Target, the bacterial peptidase M23: MLFAALTVATLSLAPAIHAQSGSDRVTAQDVKKETQALITTLKQYTADQRGEALKSAEQALKKLDGRIDELEERVDNNWDRMSAAARQKARANLRTLRQQRNDLAEVYGGFKNSSASAWEQMKKGFSDAYQAMSDAWEKAKGEYESDNK

Starting nanobody, numbered sequentially along the chain: QVQLQESGGGLEQAGDSLRLSCAASGLTFGIDALGWFRQAPGKEREFVAYIRLNTGRTYYTNSVKGRFTISRDNAKNTVYLQMNSLKPEDTAVYYCARVLQDYEYRRNPKADYWGQGTQVTVSS

A model of the two together, with the target as the first chain:
């Protein structure tokens, strides 16, 4: 019985993702630094600066939503070329990422409606949830790139 | 406590246009996608379009691409479905819905809150 050798010759006529994209303009290290900067900035706001803090938090969440959308779109566009194992990992990581994003959105809602007496606790809760979401994004992006180079 | 109320359904001729509206209340920041599903007689409810409220990105089922446009007005908490070049196969009850944002469902969207539906009938 002969081998079913799957010879995948990746030849040069594939555009190979050259127009690709600068696909990773935002690196995991960039997001890590942005997350630390946000958390540091939020830590400095007092209750009198609640409006500024909520605006910063909302802008950061909107930016991270856009990054999630971009990663999902990239995975979708590559889906049919991915192995079954890579698909399963990407699905699991993106599911976790969306769960963390939804949890953060709930925490943001509580943060937005908090009293002055709850301000420090809610500020910390948002910062912790944002860190968790950022970590989930970094994991999802990094494992996708590792599996699909 | 999400509540969704559709309006704008009616009887149209093939080739005509119709705009559906969905007024939403009870939204929280955790809701980031609203959309439209439809159910023709004797068929299962199927996805039509959704929009992510926070980013504005849109998604459509293939049979409506180029003919339908989903849009949002966040100041009014309203989502619209502009339906152009209507065909008899577009006849259905159209439901506004909150669309689950889990990646598992991106290609086969699911929803967890529904409006009451509005009838759209397209005659040939």
């Amino acid at each position: 019985m002969l081998f079913a050798a799957l010879t995948v010759a990746t030849l040069s006529l594939a555009p190979a993702i050259h127009a690709q994209s600068g696909s990773d303009r935002v690196t995991a290290q960039d997001v890590k630094k942005e997350t630390q900067a946000l958390i540091t900035t939020l830590k400095q706001y007092t209750a009198d600066q609640r409006g500024e803090a909520l605006k910063s938090a909302e802008q950061a969440l909107k930016k991270l939503d856009g990054r999630i959308d971009e990663l999902e779109e990239r995975v979708d566009n590559n889906w049919d070329r991915m192995s079954a194992a890579a698909r399963q990992k990407a699905r699991a990581n993106l599911r976790t990422l969306r769960q963390q994003r939804n949890d953060l959105a709930e925490v943001y809602g509580g943060f937005k409606n908090s009293s002055a007496s709850a301000w420090e606790q809610m500020k910390k809760g948002f910062s912790d949830a944002y860190q968790a979401m950022s970590d989930a994004w970094e994991k999802a992006k990094g494992e996708y790139e590792s599996d699909n180079k | 406590q999400v509540q969704l109320q559709e309006s704008g359904g009616g009887l149209e001729q093939a080739g005509d246009s119709l705009r559906l509206s969905c007024a939403a209340s009870g939204l929280t920041f955790g809701i980031d996608a609203l959309g439209w599903f439809r159910q023709a007689p004797g068929k299962e409810r199927e996805f039509v379009a959704y929009i992510r409220l926070n980013t504005g990105r849109t998604y459509y089922t293939n049979s409506v691409k180029g003919r339908f446009t989903i849009s949002r007005d966040n100041a009014k908490n309203t989502v619209y479905l502009q339906m152009n070049s209507l065909k008899p196969e577009d006849t259905a009850v159209y439901y506004c819905a909150r669309v689950l944002q889990d990646y598992e469902y991106r290609r086969n969207p699911k929803a967890d809150y529904w409006g009451q539906g509005t009838q759209v009938t397209v005659s040939s």

All structures and binding effects described here come from prediction, not measurement.

## Variant 1: N54→Y

N54→Y weakens predicted binding to the target. In the binder's CDR2, N54 hydrogen-bonds to target D65. Tyrosine instead lies against target E58, L61 and K62 and bonds to the E58 backbone, while binder R57 and R107 lose backbone hydrogen bonds to the target. The added bulk apparently does not repay the lost polar contacts, and the starting design remains the running best.

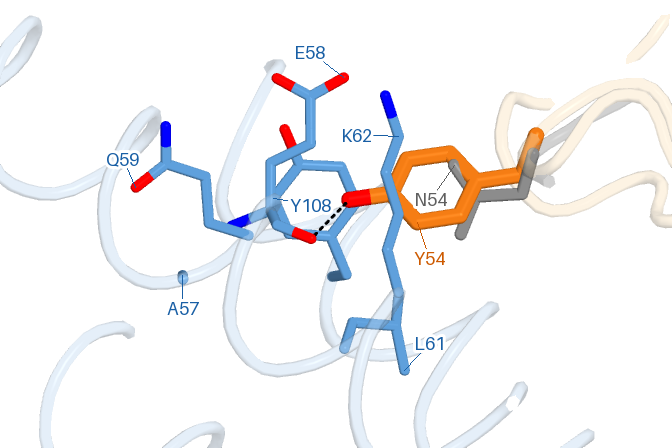
N54→Y near target E58, L61 and K62, with the old binder laid onto the new pose, the old side chain gray, the new one orange and target residues blue. In every panel, a dashed line is a polar contact in that particular model; the text follows the consensus of the predictions, so the two can differ.

## Variant 2: Q101→A

With Q101→A in place, predicted binding falls sharply. Binder Q101, in CDR3, rests against target R98. With alanine, the complex cannot be modelled reliably, which suggests that a methyl group is too little to support the loop here. Glutamine stays.

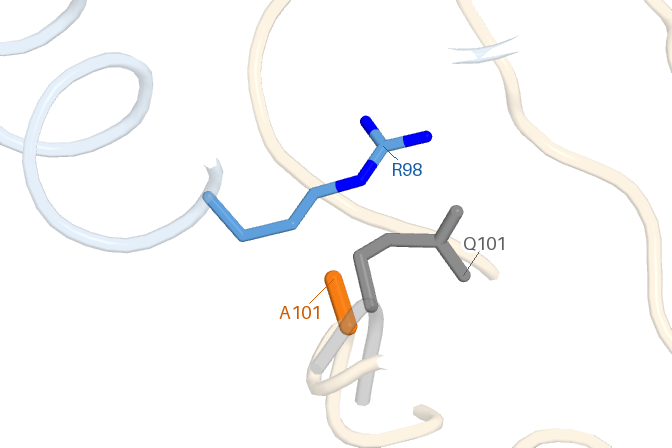
Q101→A beside target R98.

## Variant 3: T55→A

The T55→A variant shows reduced binding in the prediction. In CDR2, threonine sits against target D65 and D69 and hydrogen-bonds to D69, whereas alanine only grazes D65. Binder R107 also loses its contacts with target W79 and the D76 backbone. A hydroxyl probably suits this acidic surface, and threonine is kept.

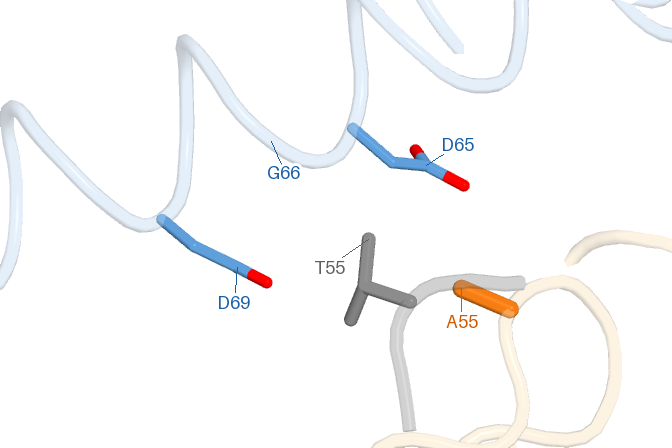
T55→A with target D65, G66 and D69.

## Variant 4: N54→D

With N54→D, the predicted affinity of the binder for the target falls steeply, and no dependable binding arrangement emerges. Aspartate is about the size of asparagine, but it replaces the amide that bonds to target D65 with a negative charge. Lost hydrogen-bond donation and repulsion from D65 are likely causes. Asparagine stays.

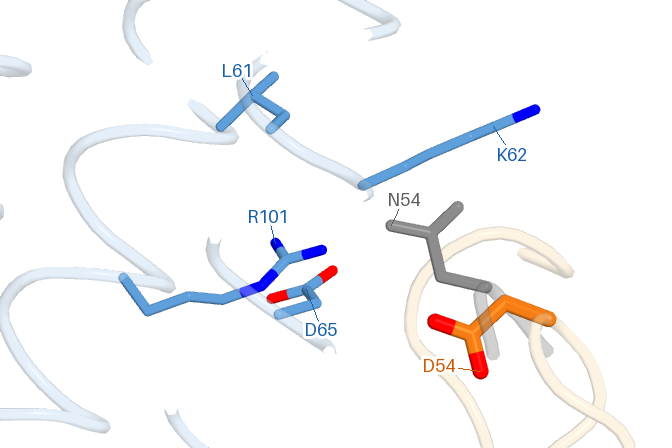
N54→D among target L61, K62, D65 and R101.

## Variant 5: I31→L

I31→L strengthens predicted binding. Isoleucine at this CDR1 position has no consistent contact with the target. Leucine nestles against target L61, A105 and Y108, its backbone hydrogen-bonds to target R101, and binder N54 gains contact with target K62. Branching one carbon farther from the backbone seems to let leucine fit this hydrophobic patch. The variant becomes the running best.

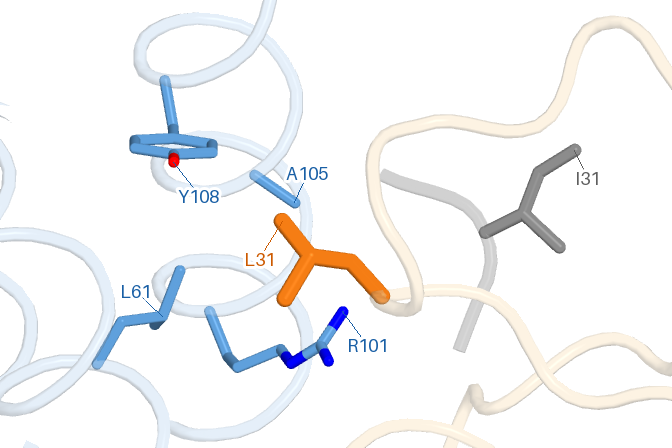
I31→L with target L61, R101, A105 and Y108, the old binder laid onto the new pose.

## Variant 6: Q101→N

With Q101→N in place, predicted binding stays about level. Asparagine keeps the backbone hydrogen bond that binder Q101 makes to target R98 and also leans on that arginine. Small gains and losses occur around binder L31, N54 and T55. A shorter neutral amide seems to serve where alanine does not, but without a clear advantage it is not adopted.

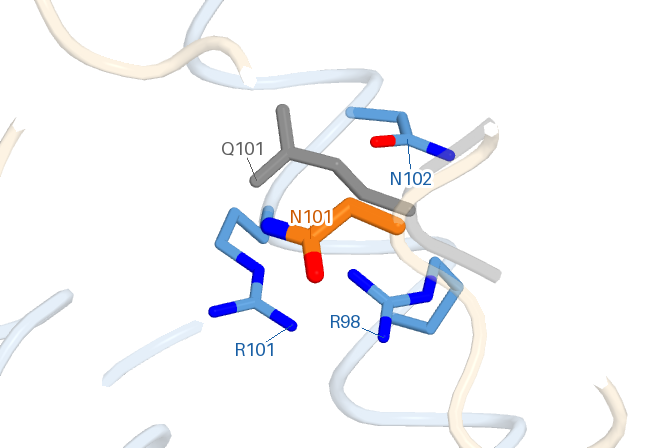
Q101→N near target R98, R101 and N102.

## Variant 7: T28→I

The T28→I variant is predicted to bind less well. Binder T28, in CDR1, only brushes target A105 and G109, and isoleucine finds no lasting partner. The binder settles differently: its CDR3 gains contacts, but L31 loses those with target R101 and A105, and N54 leaves target K62. Disturbing the fit around L31 may outweigh the gains. The edit is dropped.

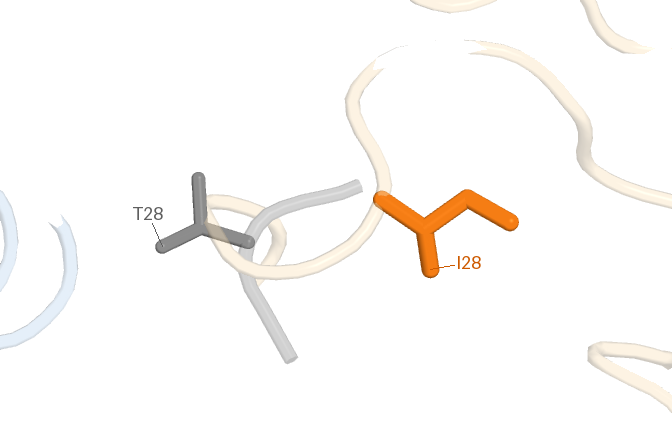
T28→I, with the old binder laid onto the new pose and no target residue near enough to draw.

## Variant 8: R52→Y

With R52→Y, predicted affinity rises. In CDR2, arginine forms salt bridges with target D69 and E72 but also sits close to the positive charge of target R98. Tyrosine lies against D69 and R98, and binder Y103 gains contact with target R91. A neutral ring plausibly suits this mixed-charge spot by covering it without repulsion. The new running best carries L31 and Y52.

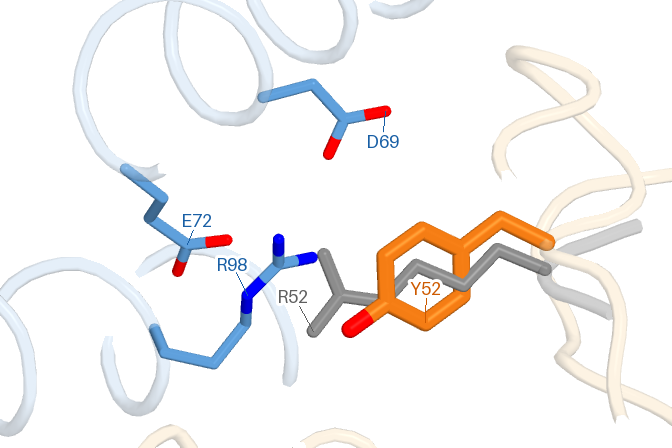
R52→Y with target D69, E72 and R98.

## Variant 9: Q101→E

Q101→E weakens modelled binding. Binder Q101 hydrogen-bonds to target R98, and glutamate turns this into salt bridges with target R98 and R101. Binder R107 gains contact with target W79, while binder L31 loses target Y108. The favorable-looking contacts do not explain the decline, though stripping water from a charged group can be costly. Glutamine is retained.

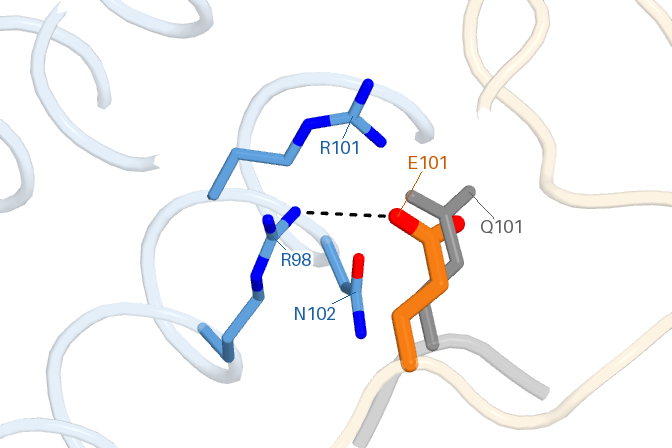
Q101→E beside target R98, R101 and N102.

## Variant 10: L31→A

With L31→A in place, predicted binding falls a long way. Alanine gives up leucine's contacts with target L61, A105 and Y108 and only skims target R101. Binder N54 also loses target K62, although binder R107 regains a hydrogen bond to the target D76 backbone. Leaving the hydrophobic patch unfilled is the likely cost, and leucine stays.

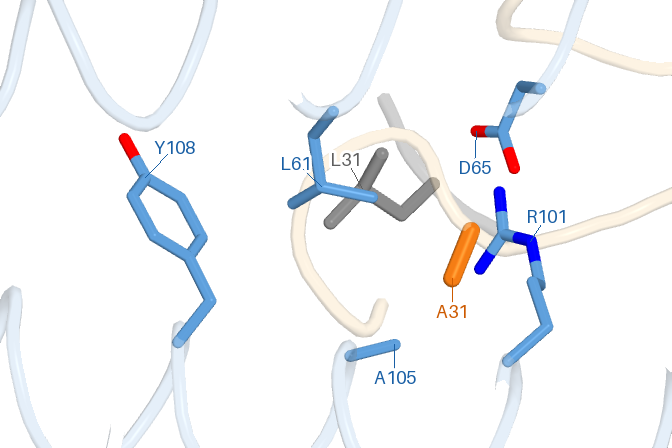
L31→A facing target L61, R101, A105 and Y108.

## Variant 11: Y103→I

The Y103→I variant shows greatly reduced binding in the prediction. In CDR3, tyrosine lies against target E72, R91, L94 and R95. Isoleucine touches target E72, V75, D76, W79, R91 and L94, but the binder is repositioned. Among other changes, its L31 loses target Y108 and the hydrogen bond to target R101. The flat ring may help seat the whole binder, and it is kept.

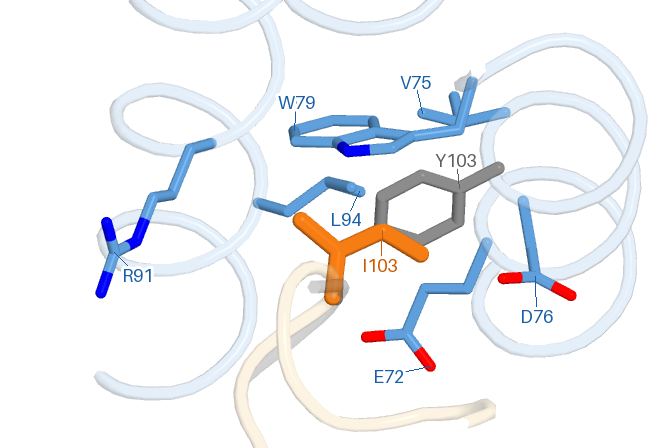
Y103→I among target E72, V75, D76, W79, R91 and L94, the old binder laid onto the new pose.

## Variant 12: L31→Y

With L31→Y, predicted affinity drops sharply. Like leucine, tyrosine contacts target L61, A105 and Y108 and keeps the backbone hydrogen bond to target R101, so the contacts do not account for the result. Taken with isoleucine and alanine, it suggests a site selective for leucine's size and shape. The running best is unchanged.

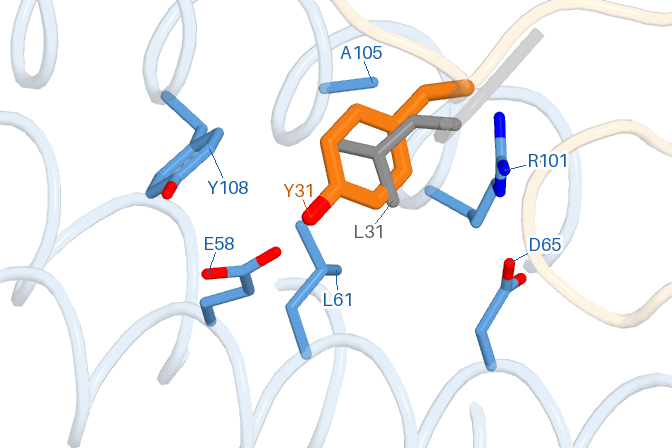
L31→Y near target L61, R101, A105 and Y108.

## Variant 13: R106→I

R106→I greatly weakens predicted binding. Binder R106, in CDR3, forms a salt bridge with target D76. Isoleucine cannot pair with a carboxylate, and the variant has no trustworthy modelled placement on the target. This acidic stretch of helix appears to need a positive partner, so arginine stays.

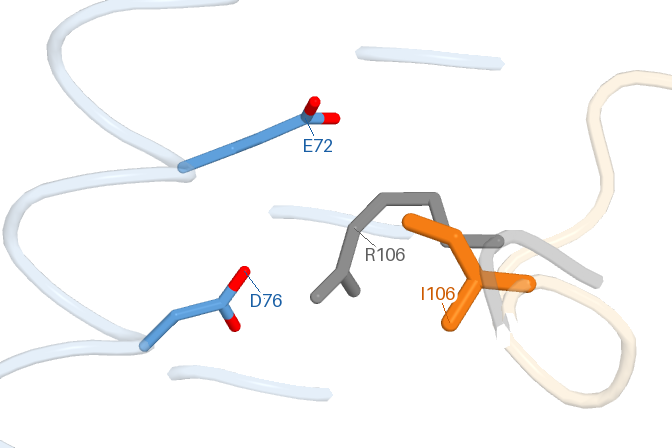
R106→I with target E72 and D76, the variant laid onto the earlier design's pose.

## Variant 14: T28→L

With T28→L in place, predicted binding rises. Where threonine only brushes target A105 and G109, leucine settles against target A105 and E106. Since isoleucine fails to engage here, shape probably matters more than hydrophobicity alone: threonine and isoleucine branch next to the backbone, while leucine carries its bulk farther out. L28 joins L31 and Y52 in the running best.

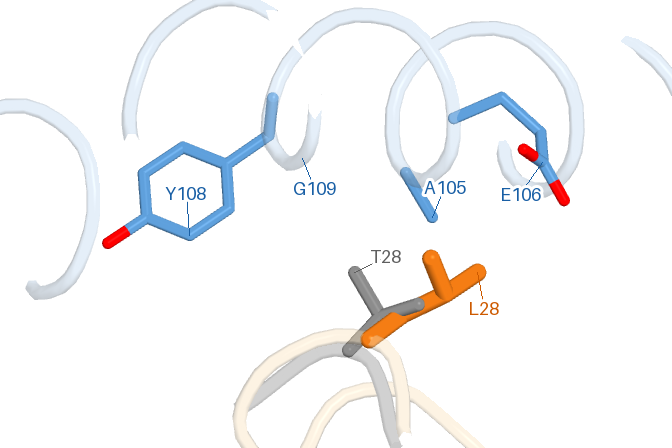
T28→L beside target A105, E106, Y108 and G109.

## Variant 15: E104→H

The E104→H variant shows essentially unchanged predicted binding. In CDR3, glutamate forms a salt bridge with target R91 and rests against target R95. Histidine keeps only the R95 contact, suggesting that this salt bridge adds little or that the ring makes up for it. The running best keeps glutamate.

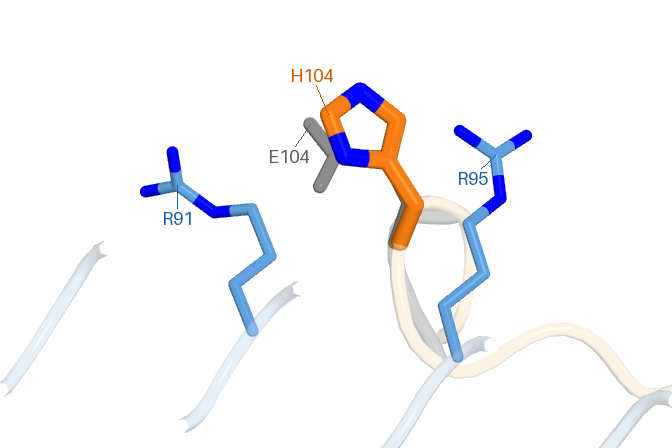
E104→H with target R91 and R95.

## Variant 16: Q101→E

With Q101→E, now on the design carrying L28, predicted affinity falls steeply. Binder Q101 lies against and hydrogen-bonds to target R98, and its backbone bonds to target N102. With glutamate, no reliable complex emerges. Across the variants at this position, a neutral amide appears to be preferred despite the arginines nearby. The edit is discarded.

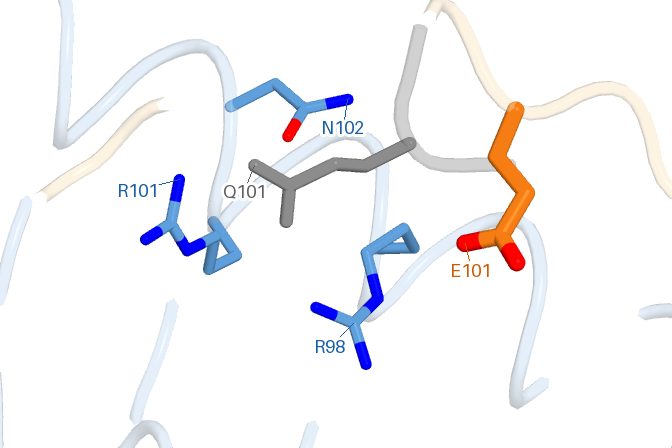
Q101→E near target R98, R101 and N102, the variant laid onto the earlier design's pose.

## Variant 17: Y103→L

Y103→L severely weakens predicted binding. In the running best, tyrosine contacts target E72, D76, R91 and L94 and hydrogen-bonds to D76. With leucine, the binder's placement becomes too uncertain to interpret. As with isoleucine, an aliphatic side chain seems unable to replace the ring and its hydroxyl in this partly polar site. Tyrosine stays.

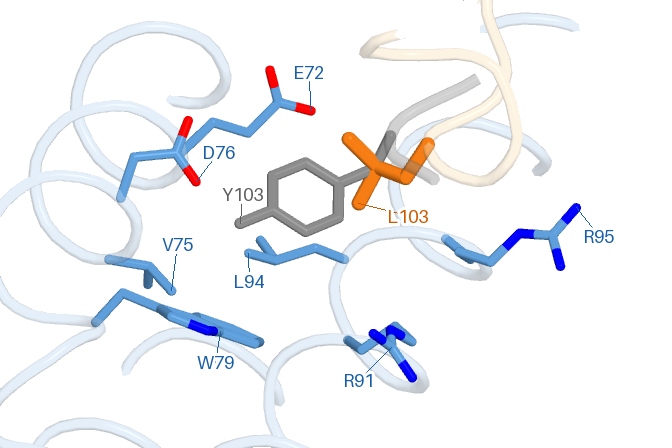
Y103→L among target E72, D76, W79, R91 and L94, the variant laid onto the earlier design's pose.

## Variant 18: D102→K

With D102→K in place, predicted binding falls sharply. Binder D102, in CDR3, forms a salt bridge with target R95, while lysine holds no consistent contact. Binder L28, F29 and L31 also lose target E106, K112 and Y108, respectively. Reversing the charge probably trades attraction for repulsion and loosens the fit as far away as CDR1. Aspartate is kept.

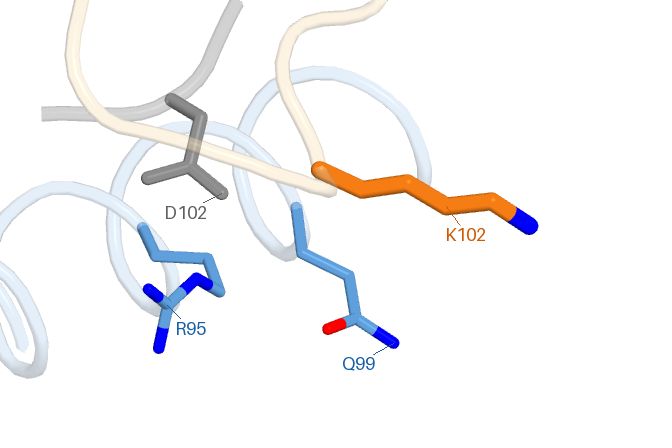
D102→K with target R95 and Q99, the old binder laid onto the new pose.

## The resulting design

The overall best is variant 14, which carries T28→L/I31→L/R52→Y. It is predicted to bind far better than the starting design, with a confidently modelled interface.

Its sequence: QVQLQESGGGLEQAGDSLRLSCAASGLLFGLDALGWFRQAPGKEREFVAYIYLNTGRTYYTNSVKGRFTISRDNAKNTVYLQMNSLKPEDTAVYYCARVLQDYEYRRNPKADYWGQGTQVTVSS

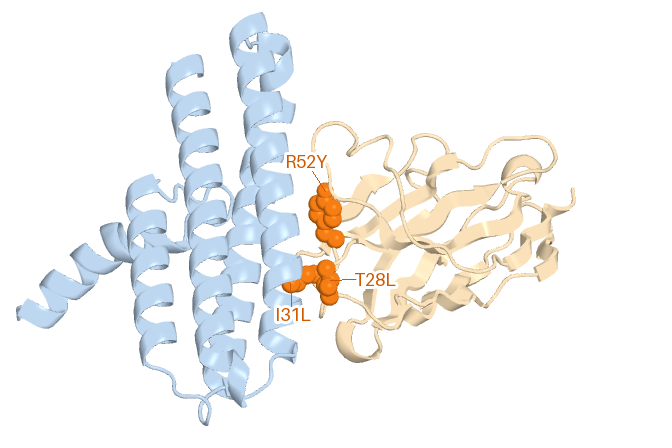
The whole final complex, with the target pale blue, the binder pale orange and the side chains that differ from the start as orange spheres.

## What the predictions favor

On this helical target, the predictions favor leucines in CDR1: binder L31 against target L61, A105 and Y108, and binder L28 against target A105 and E106. Isoleucine does worse at both positions, as do alanine and tyrosine at 31.

In CDR2, they favor tyrosine over arginine at binder position 52, between target D69 and R98. Small, neutral hydrogen-bonding side chains suit the acidic surface alongside, with binder N54 at target D65 and binder T55 at target D69. Aspartate or tyrosine at 54 and alanine at 55 are best avoided.

In CDR3, they favor a neutral amide, glutamine or asparagine, at binder position 101 beside target R98, and tyrosine at 103 among target E72, D76, R91 and L94. Binder D102 and R106 supply charges opposite to target R95 and D76, while position 104 tolerates histidine. The substitutions to avoid are alanine or glutamate at 101, lysine at 102, isoleucine or leucine at 103, and isoleucine at 106. Charge pairing needs judging site by site, since removing salt bridges at 52 improves predicted binding and adding them at 101 reduces it.